# A minibinder for the helical face of a Roseobacteraceae monooxygenase

The binder covers a largely helical surface of an antibiotic biosynthesis monooxygenase from Roseobacteraceae. Isoleucine, tyrosine and phenylalanine form a hydrophobic patch there, with glutamates along one edge and a lysine and threonine at another. All structures and binding effects here are computed; none of these binders has been made or tested.

Target sequence: MYTKIYQIKLTSITEGKIAASYVAEELGGSIAKHNMTGLNIFLCKEGSLYVTINFDDISEMKAFEAGQEEMFNELKQSFTCRAVDYAAVPVFRYEREATNAALSALG

Starting binder, 72 residues: MEEKKVKKAKEIVELIKEIRSLGLKPSGRFRIAAIVARQVLINPELSLLSEEDLEVLISMLKKEKKEQEKQQ

Folding the sequences together gives this model.
């Protein structure tokens, strides 16, 4: 399992919210295309976004990376922002299962 | 509350249509604004954006429209 991490720094929380909404649409719409096994987008109160994307295979991660130049170019054209990226291997993961996963689905 | 968001999001969509009908150059801001406004219209309760945030977006679009109109 491999993780791609992006840090995107916007100049305000409002721009951060706009960018987060845009990135969620763009990346969320491509989950199946890139066989993502996880996607998280975090918005910090100072307007920074942290994006983590998980893949089973390093080749899938590299193919994904190659396709994202257009999204980042559009962000930089639209806002004053800085983006850096990291490739990582997860060393520990925990997520509590939804305690009400049966909520609306079981009725 | 969500009615005010929906109204502002509709205003963004109409502003984008106006910008396009005037033949102004495509920009990343117009495309991002269109995407974000549609997200608000599809599911206003899950949107991160407040009415005030959407007003900032409207102001950005109007500014770019005005700047491009000066160049025509």
């Amino acid at each position: 399992m491999y993780t791609k991490i992006y840090q995107i720094k916007l100049t305000s929380i409002t721009e951060g919210k706009i960018a987060a909404s845009y990135v969620a649409e763009e990346l969320g719409g491509s989950i199946a295309k890139h066989n993502m096994t996880g996607l998280n987008i975090f918005l910090c109160k100072e307007g920074s976004l942290y994006v983590t994307i998980n893949f089973d295979d390093i080749s899938e991660m590299k193919a994904f990376e190659a396709g994202q130049e257009e999204m980042f170019n559009e962000l930089k054209q639209s806002f004053t922002c800085r983006a850096v990226d990291y490739a990582a291997v997860p060393v520990f993961r925990y997520e509590r299962e939804a305690t009400n996963a049966a909520l609306s689905a079981l009725g | 509350m969500e009615e005010k968001k929906v109204k502002k999001a509709k205003e963004i969509v109409e502003l984008i249509k106006e910008i396009r009908s005037l033949g102004l150059k495509p920009s990343g801001r117009f495309r991002i604004a269109a995407i974000v406004a549609r997200q608000v219209l599809i599911n206003p309760e899950l949107s991160l954006l407040s009415e005030e945030d959407l007003e900032v977006l409207i102001s950005m679009l109007k500014k770019e429209k005005k700047e491009q109109e000066k160049q025509q």

Binder helix 2 lies along the target's Tyr22, Glu25, Glu26, Glu74 and Ser78. The following loop and helix 3 cover the target's Thr14, Lys17, Ile18 and Phe79. Each candidate mutates the parent, the best binder so far, and is compared with it. Mutated positions always belong to the binder, and the partners they touch to the target.

## Polar contacts of helices 2 and 3

The first candidate combines R31Y and Q39K. Arg31 forms salt bridges with target Glu26 and Glu74, while Gln39 hydrogen-bonds to Glu25 and the Ser21 backbone. Predicted affinity falls sharply. Tyr31 rests against Tyr22 and Glu74, and Lys39 only grazes the surface, so the lost polar bonds are the likely cost.

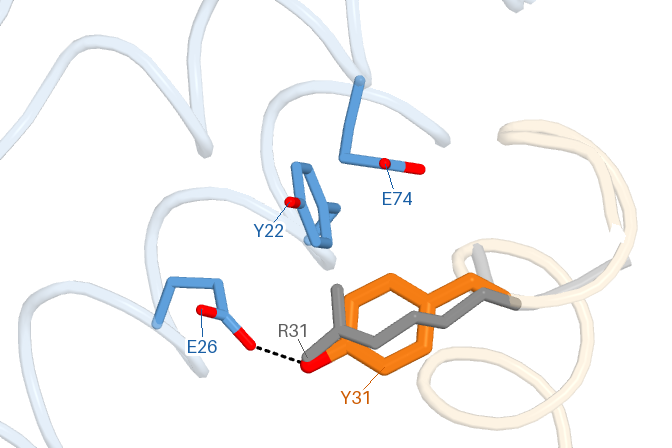
R31Y with target Tyr22, Glu26 and Glu74; in close-ups the old side chain is gray, the new one orange and target residues blue. Dashes in these pictures mark polar contacts in a single prediction; only those that persist from model to model count as bonds in the text.

R29S, R31K and V36L alter the arginine bonded to target Ser78, the bridging arginine, and a valine that skims Ile18, Ser21 and Tyr22. Predicted affinity is much lower. Ser29 keeps only its backbone bond, and Lys31 pairs with Glu70 and Glu74, leaving Glu26. Leu36 makes fuller contact, but binder Asp53 loses Thr14, suggesting a shifted fit.

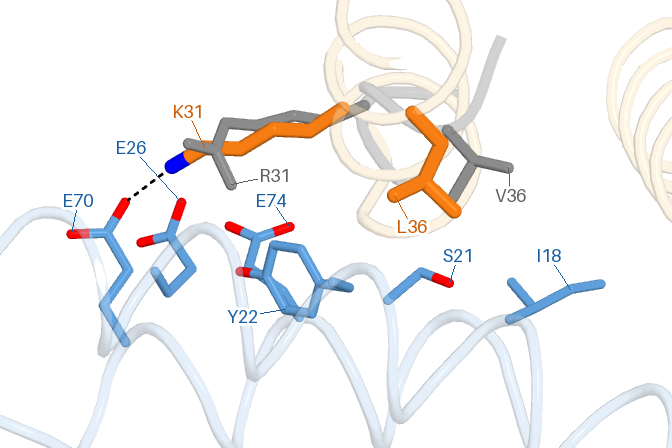
R31K and V36L with target Ile18, Ser21, Tyr22, Glu26, Glu70 and Glu74.

D53R replaces an aspartate that hydrogen-bonds to target Thr14 and pairs with Lys17. Alone, it brings a steep fall in predicted affinity. The binder can no longer be placed reliably, probably because a positive charge now faces the lysine.

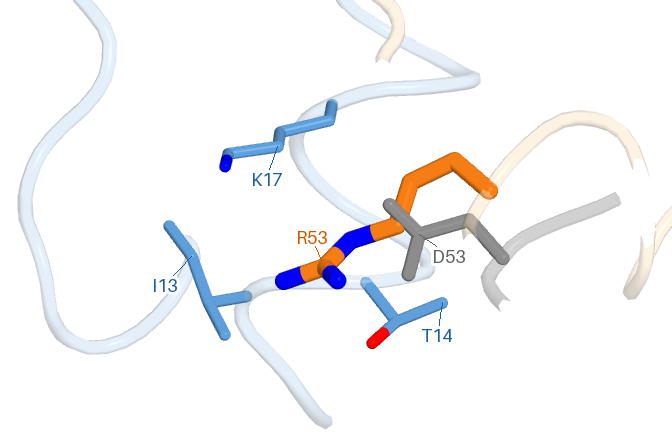
D53R with target Ile13, Thr14 and Lys17.

I35A and D53K change that aspartate along with an isoleucine lying against target Tyr22 and Glu25. Predicted affinity is far lower, and the binding mode is again uncertain. Charge repulsion and lost packing could both contribute.

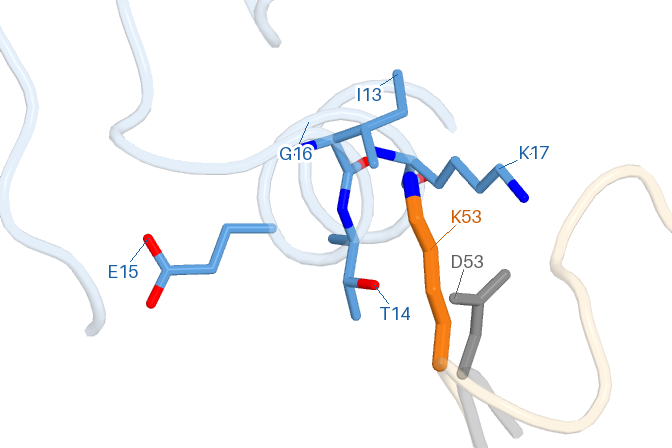
D53K, laid onto the parent's pose, with target residues Ile13 through Lys17.

## Position 28 and the binder's periphery

G28A adds a methyl group where glycine makes a backbone hydrogen bond to target Ser78. Predicted affinity rises, and this becomes the parent. Ala28 nestles against Glu74 and Gln77, although the bond disappears and binder Ile32 leaves Leu75. The methyl probably fills a small gap, and alanine also suits a helix better than glycine does.

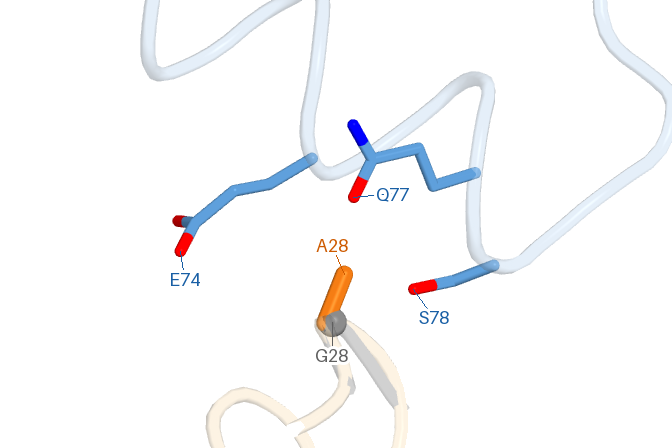
G28A with target Glu74, Gln77 and Ser78.

I19Y in helix 1 and K66E in helix 3 change residues with no lasting target contact. Predicted affinity is higher, so both are carried forward. Neither new residue settles against the target, and the contacts do not explain the gain.

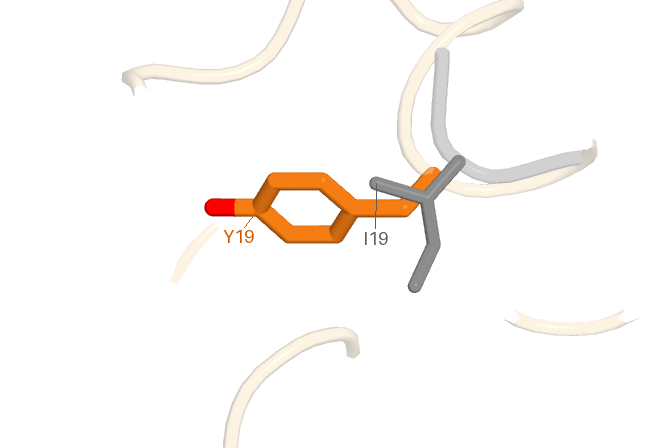
I19Y, with no target residue close enough to draw.

## Along helix 2 and into the loop

I35V shortens the residue against target Tyr22 and Glu25, and S50T alters a loop serine that has no regular partner. Predicted affinity falls. Val35 keeps both partners and Thr50 brushes Lys17, but binder Arg31 loses its bridge to Glu26, which may account for the decline.

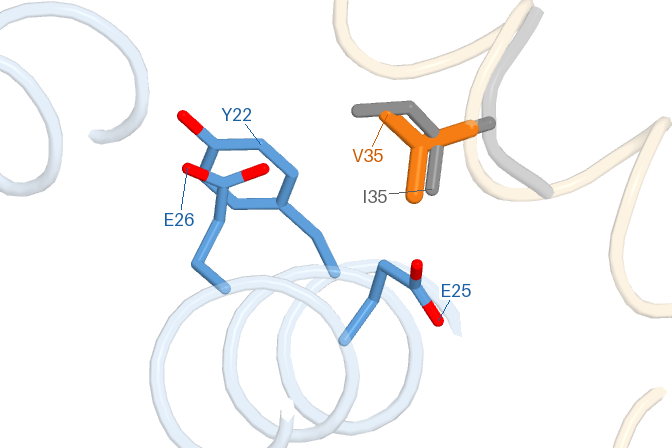
I35V with target Tyr22, Glu25 and Glu26.

R31E, L48M and V56I affect the bridging arginine, a leucine loosely near target Lys17, Ala20 and Ser21, and a valine on Thr14. The candidate has lower predicted affinity. Met48 lies against Lys17 and Ala20, and Ile56 keeps Thr14. Glu31 hardly reaches Glu74, and an acid among glutamates is the likeliest liability.

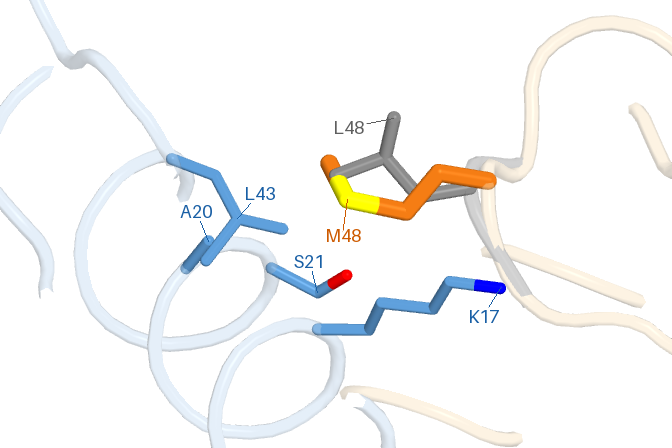
L48M with target Lys17, Ala20, Ser21 and Leu43.

R31K, I35L and Q39S revise the helix 2 residues facing the target's glutamates, Tyr22 and Ser21. Predicted affinity drops a long way. Lys31 again trades Glu26 for Glu70, Leu35 touches Tyr22 and Glu26, and Ser39 holds Glu25 but loses Ser21. Similar chemistry apparently cannot replace the original reach and shape.

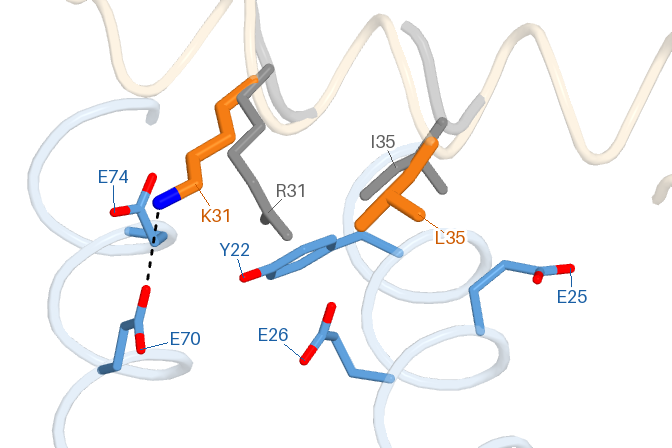
R31K and I35L with target Tyr22, Glu25, Glu26, Glu70 and Glu74.

L48I, D53E and L57N change the loose loop leucine, the aspartate at target Thr14 and Lys17, and a leucine covering Ile18. Predicted affinity is much lower. Ile48 gains packing and a backbone bond with Lys17. However, Glu53 keeps the salt bridge without the Thr14 hydrogen bond, and Asn57 sets a polar amide against Ile18; either could be costly.

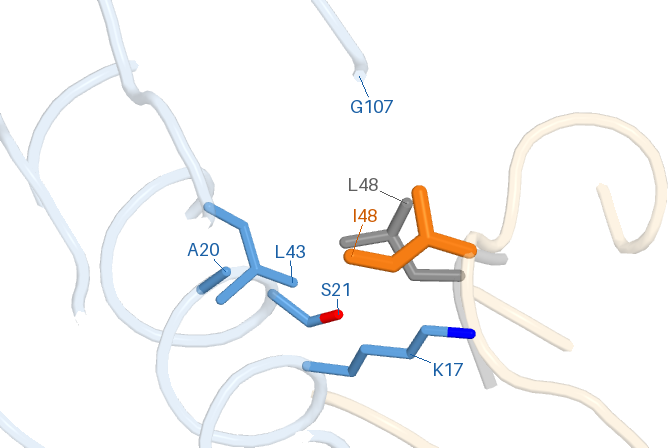
L48I with target Lys17, Ala20, Ser21 and Leu43.

A28G, R29M and I35G replace residues touching target Glu74 and Gln77, Ser78, and Tyr22 and Glu25, respectively. A large fall in predicted affinity follows. Gly28 regains its Ser78 bond and Met29 stays on Ser78, but Gly35 loses Tyr22. The glycines remove packing and may loosen the helix.

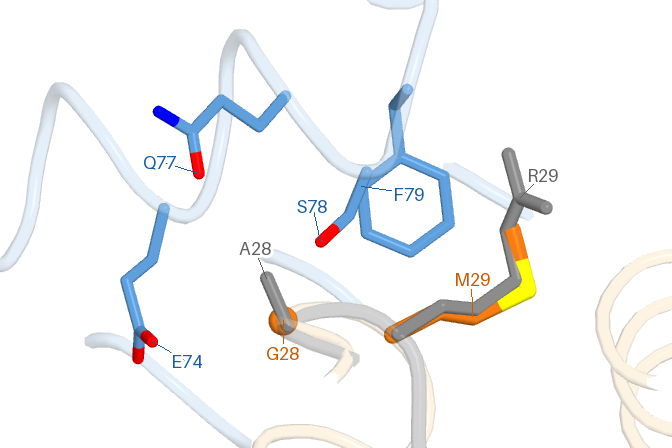
R29M and A28G with target Glu74, Gln77, Ser78 and Phe79.

A28S and M60F change the alanine beside target Glu74 and Gln77 and the methionine on Phe79. Predicted affinity is lower. Ser28 hydrogen-bonds to Gln77, while Phe60 meets Glu15 instead of Phe79, plausibly sacrificing a useful hydrophobic contact.

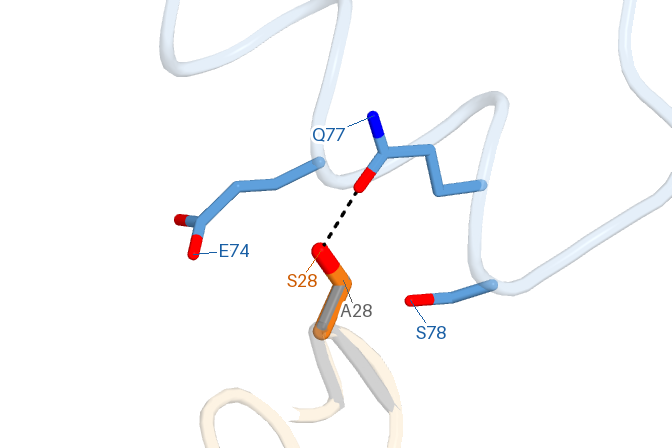
A28S with target Glu74, Gln77 and Ser78.

## The loop and the helices beside it

L48D puts an acid in place of the leucine skimming target Lys17, Ala20 and Ser21. Predicted affinity falls. Asp48 makes only glancing contact with Lys17 and no salt bridge, so it probably gives up nonpolar cover for little return.

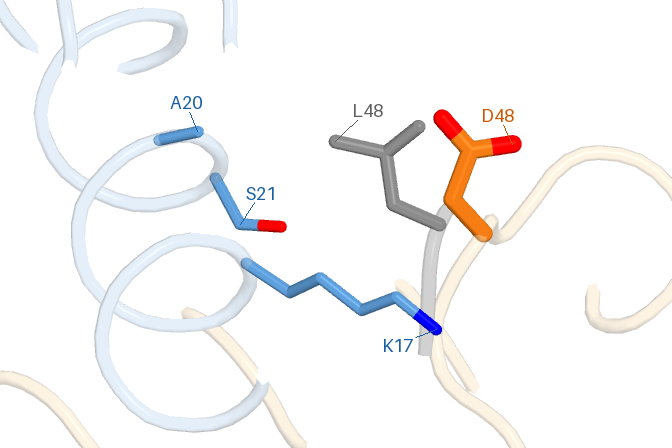
L48D with target Lys17, Ala20 and Ser21.

A28M enlarges the alanine at target Glu74 and Gln77, and L49A trims a leucine resting on Lys17 and Ile18. Here predicted affinity is far lower. Met28 keeps its partners, but Ala49 loses contact and binder Gln39 loses its Glu25 bond. Uncovering Ile18 is a likely cause, though the methionine's bulk may matter too.

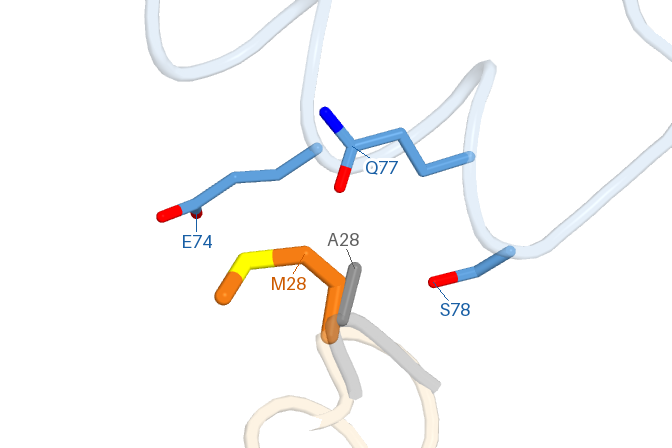
A28M with target Glu74, Gln77 and Ser78.

R29Y, R31Y and R38H remove arginines that engage target Ser78, Glu26 and Glu74, and Glu25, respectively. Predicted affinity falls steeply. Tyr29 preserves the Ser78 bonds, but Tyr31 merely leans on Tyr22 and Glu74, and His38 loses contact. The acidic edge is left without its salt bridges, the probable cost.

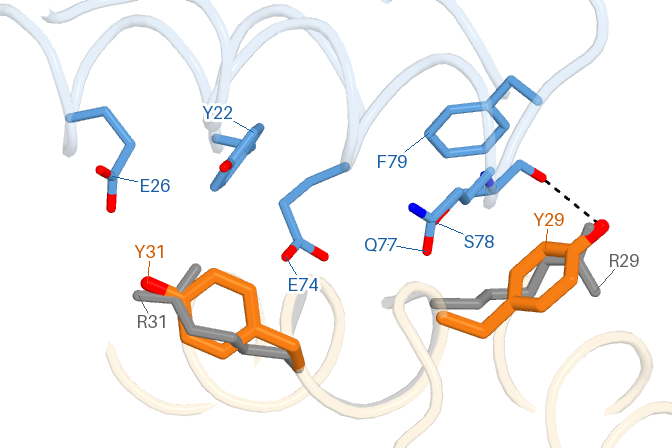
R29Y and R31Y with target Tyr22, Glu26, Glu74, Gln77, Ser78 and Phe79.

I32V, L48V and D53S shorten residues at target Tyr22 and Glu74, near Lys17, and on Thr14 and Lys17. Predicted affinity comes out lower. Val32 keeps only Tyr22, and Val48 remains loose. Ser53 bonds to the Thr14 backbone and touches Ile18 but cannot form the salt bridge. Binder Arg29 also loses its Ser78 bonds, so several losses may add up.

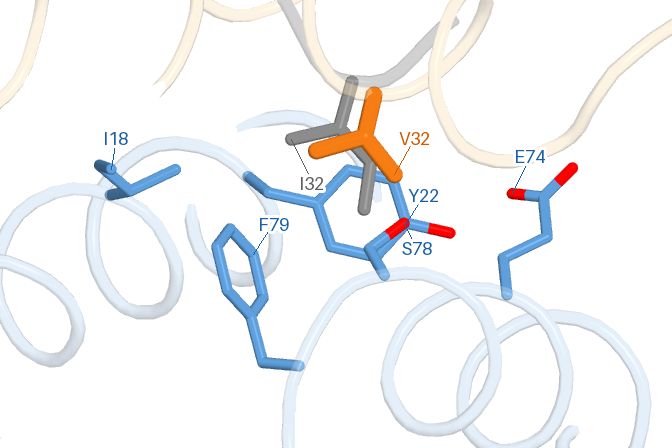
I32V with target Ile18, Tyr22, Glu74, Ser78 and Phe79.

R31N, R38Q and L49Q put amides in place of the arginines paired with target glutamates and the leucine on Lys17 and Ile18. The fall in predicted affinity is large. Asn31 hydrogen-bonds to Glu74, Gln38 disengages, and Gln49 touches Ile18 while bonding to Ser21 and the Lys17 backbone. These bonds seem poor substitutes for charge pairing and nonpolar cover.

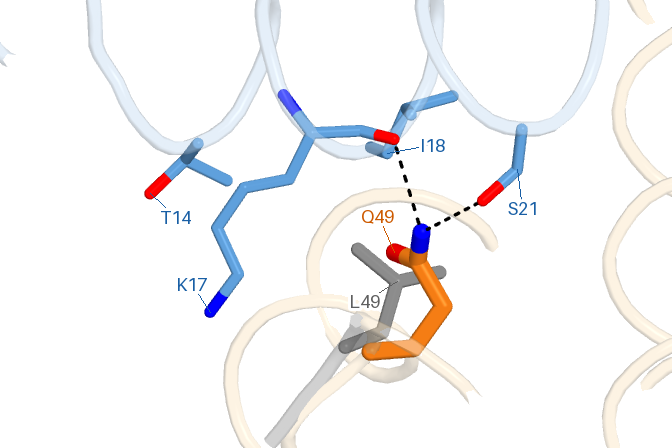
L49Q with target Thr14, Lys17, Ile18 and Ser21.

L48V and L49K change both loop leucines, one skimming target Lys17 and the other lying on Lys17 and Ile18. Predicted affinity is much lower. Val48 scarcely meets Lys17, and Lys49 bonds to Ser21, abandoning the packing. A positive charge beside Lys17 probably adds to the penalty.

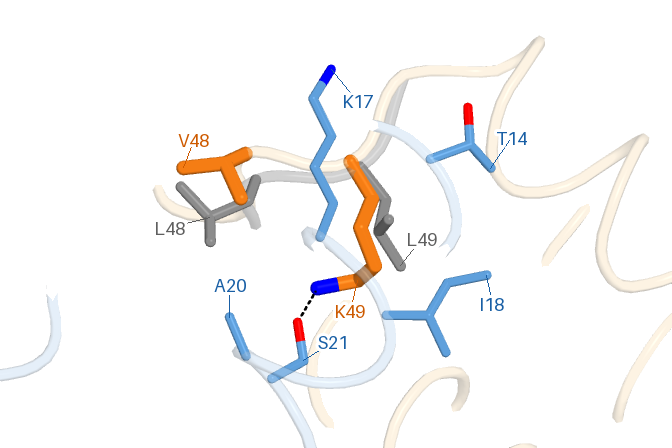
L49K and L48V with target Thr14, Lys17, Ile18, Ala20 and Ser21.

R29L, L48I and L49V replace the arginine on target Ser78 and the same loop leucines near Lys17 and Ile18. Predicted affinity rises, and all three are kept. Leu29 retains its backbone bond and packing with Ser78, Ile48 settles against Lys17, and Val49 covers Lys17 and Ile18. The gain comes despite losing the side-chain bond from position 29 and binder Arg38's bridge to Glu25. A snugger nonpolar loop may be responsible, but no mutation here is isolated.

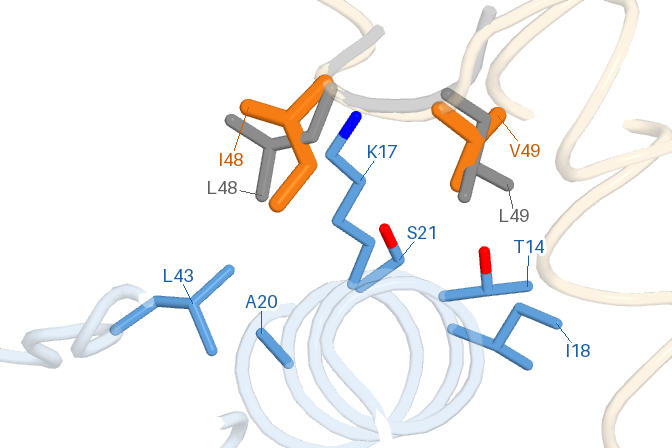
L49V and L48I with target Thr14, Lys17, Ile18, Ala20, Ser21 and Leu43.

## What this surface asks of a binder

The best design carries I19Y, G28A, R29L, L48I, L49V and K66E. Its interface is modelled with confidence, and its predicted affinity is far higher than the starting binder's.

Final sequence: MEEKKVKKAKEIVELIKEYRSLGLKPSALFRIAAIVARQVLINPELSIVSEEDLEVLISMLKKEKEEQEKQQ

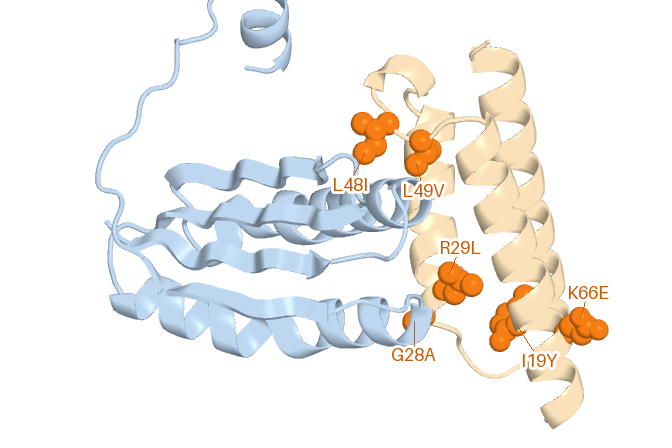
The final complex, with the target pale blue, the binder pale orange and side chains that differ from the start as orange spheres.

The predictions favor a nonpolar center held between complementary charges. Binder Arg31 bridges target Glu26 and Glu74, Gln39 bonds to Ser21 and Glu25, and Asp53 engages Thr14 and Lys17. Every candidate replacing one of these has lower predicted affinity, although only D53R isolates the effect.

Between them, the predictions favor aliphatic binder side chains: Ile32 and Ile35 on target Tyr22, Ile48 on Lys17, Val49 and Leu57 on Ile18, Val56 on Thr14, and Met60 on Phe79. Alanine suits position 28, where it is the only gain traced to a single mutation. Position 29 can hold Ser78 through its backbone and accepts leucine.

The models argue against a positive charge at binder position 53 and aspartate at 48. With less certainty, since these changes come in combinations, they also disfavor shrinking position 35, putting alanine or a polar residue at 49, and placing a polar residue at 57.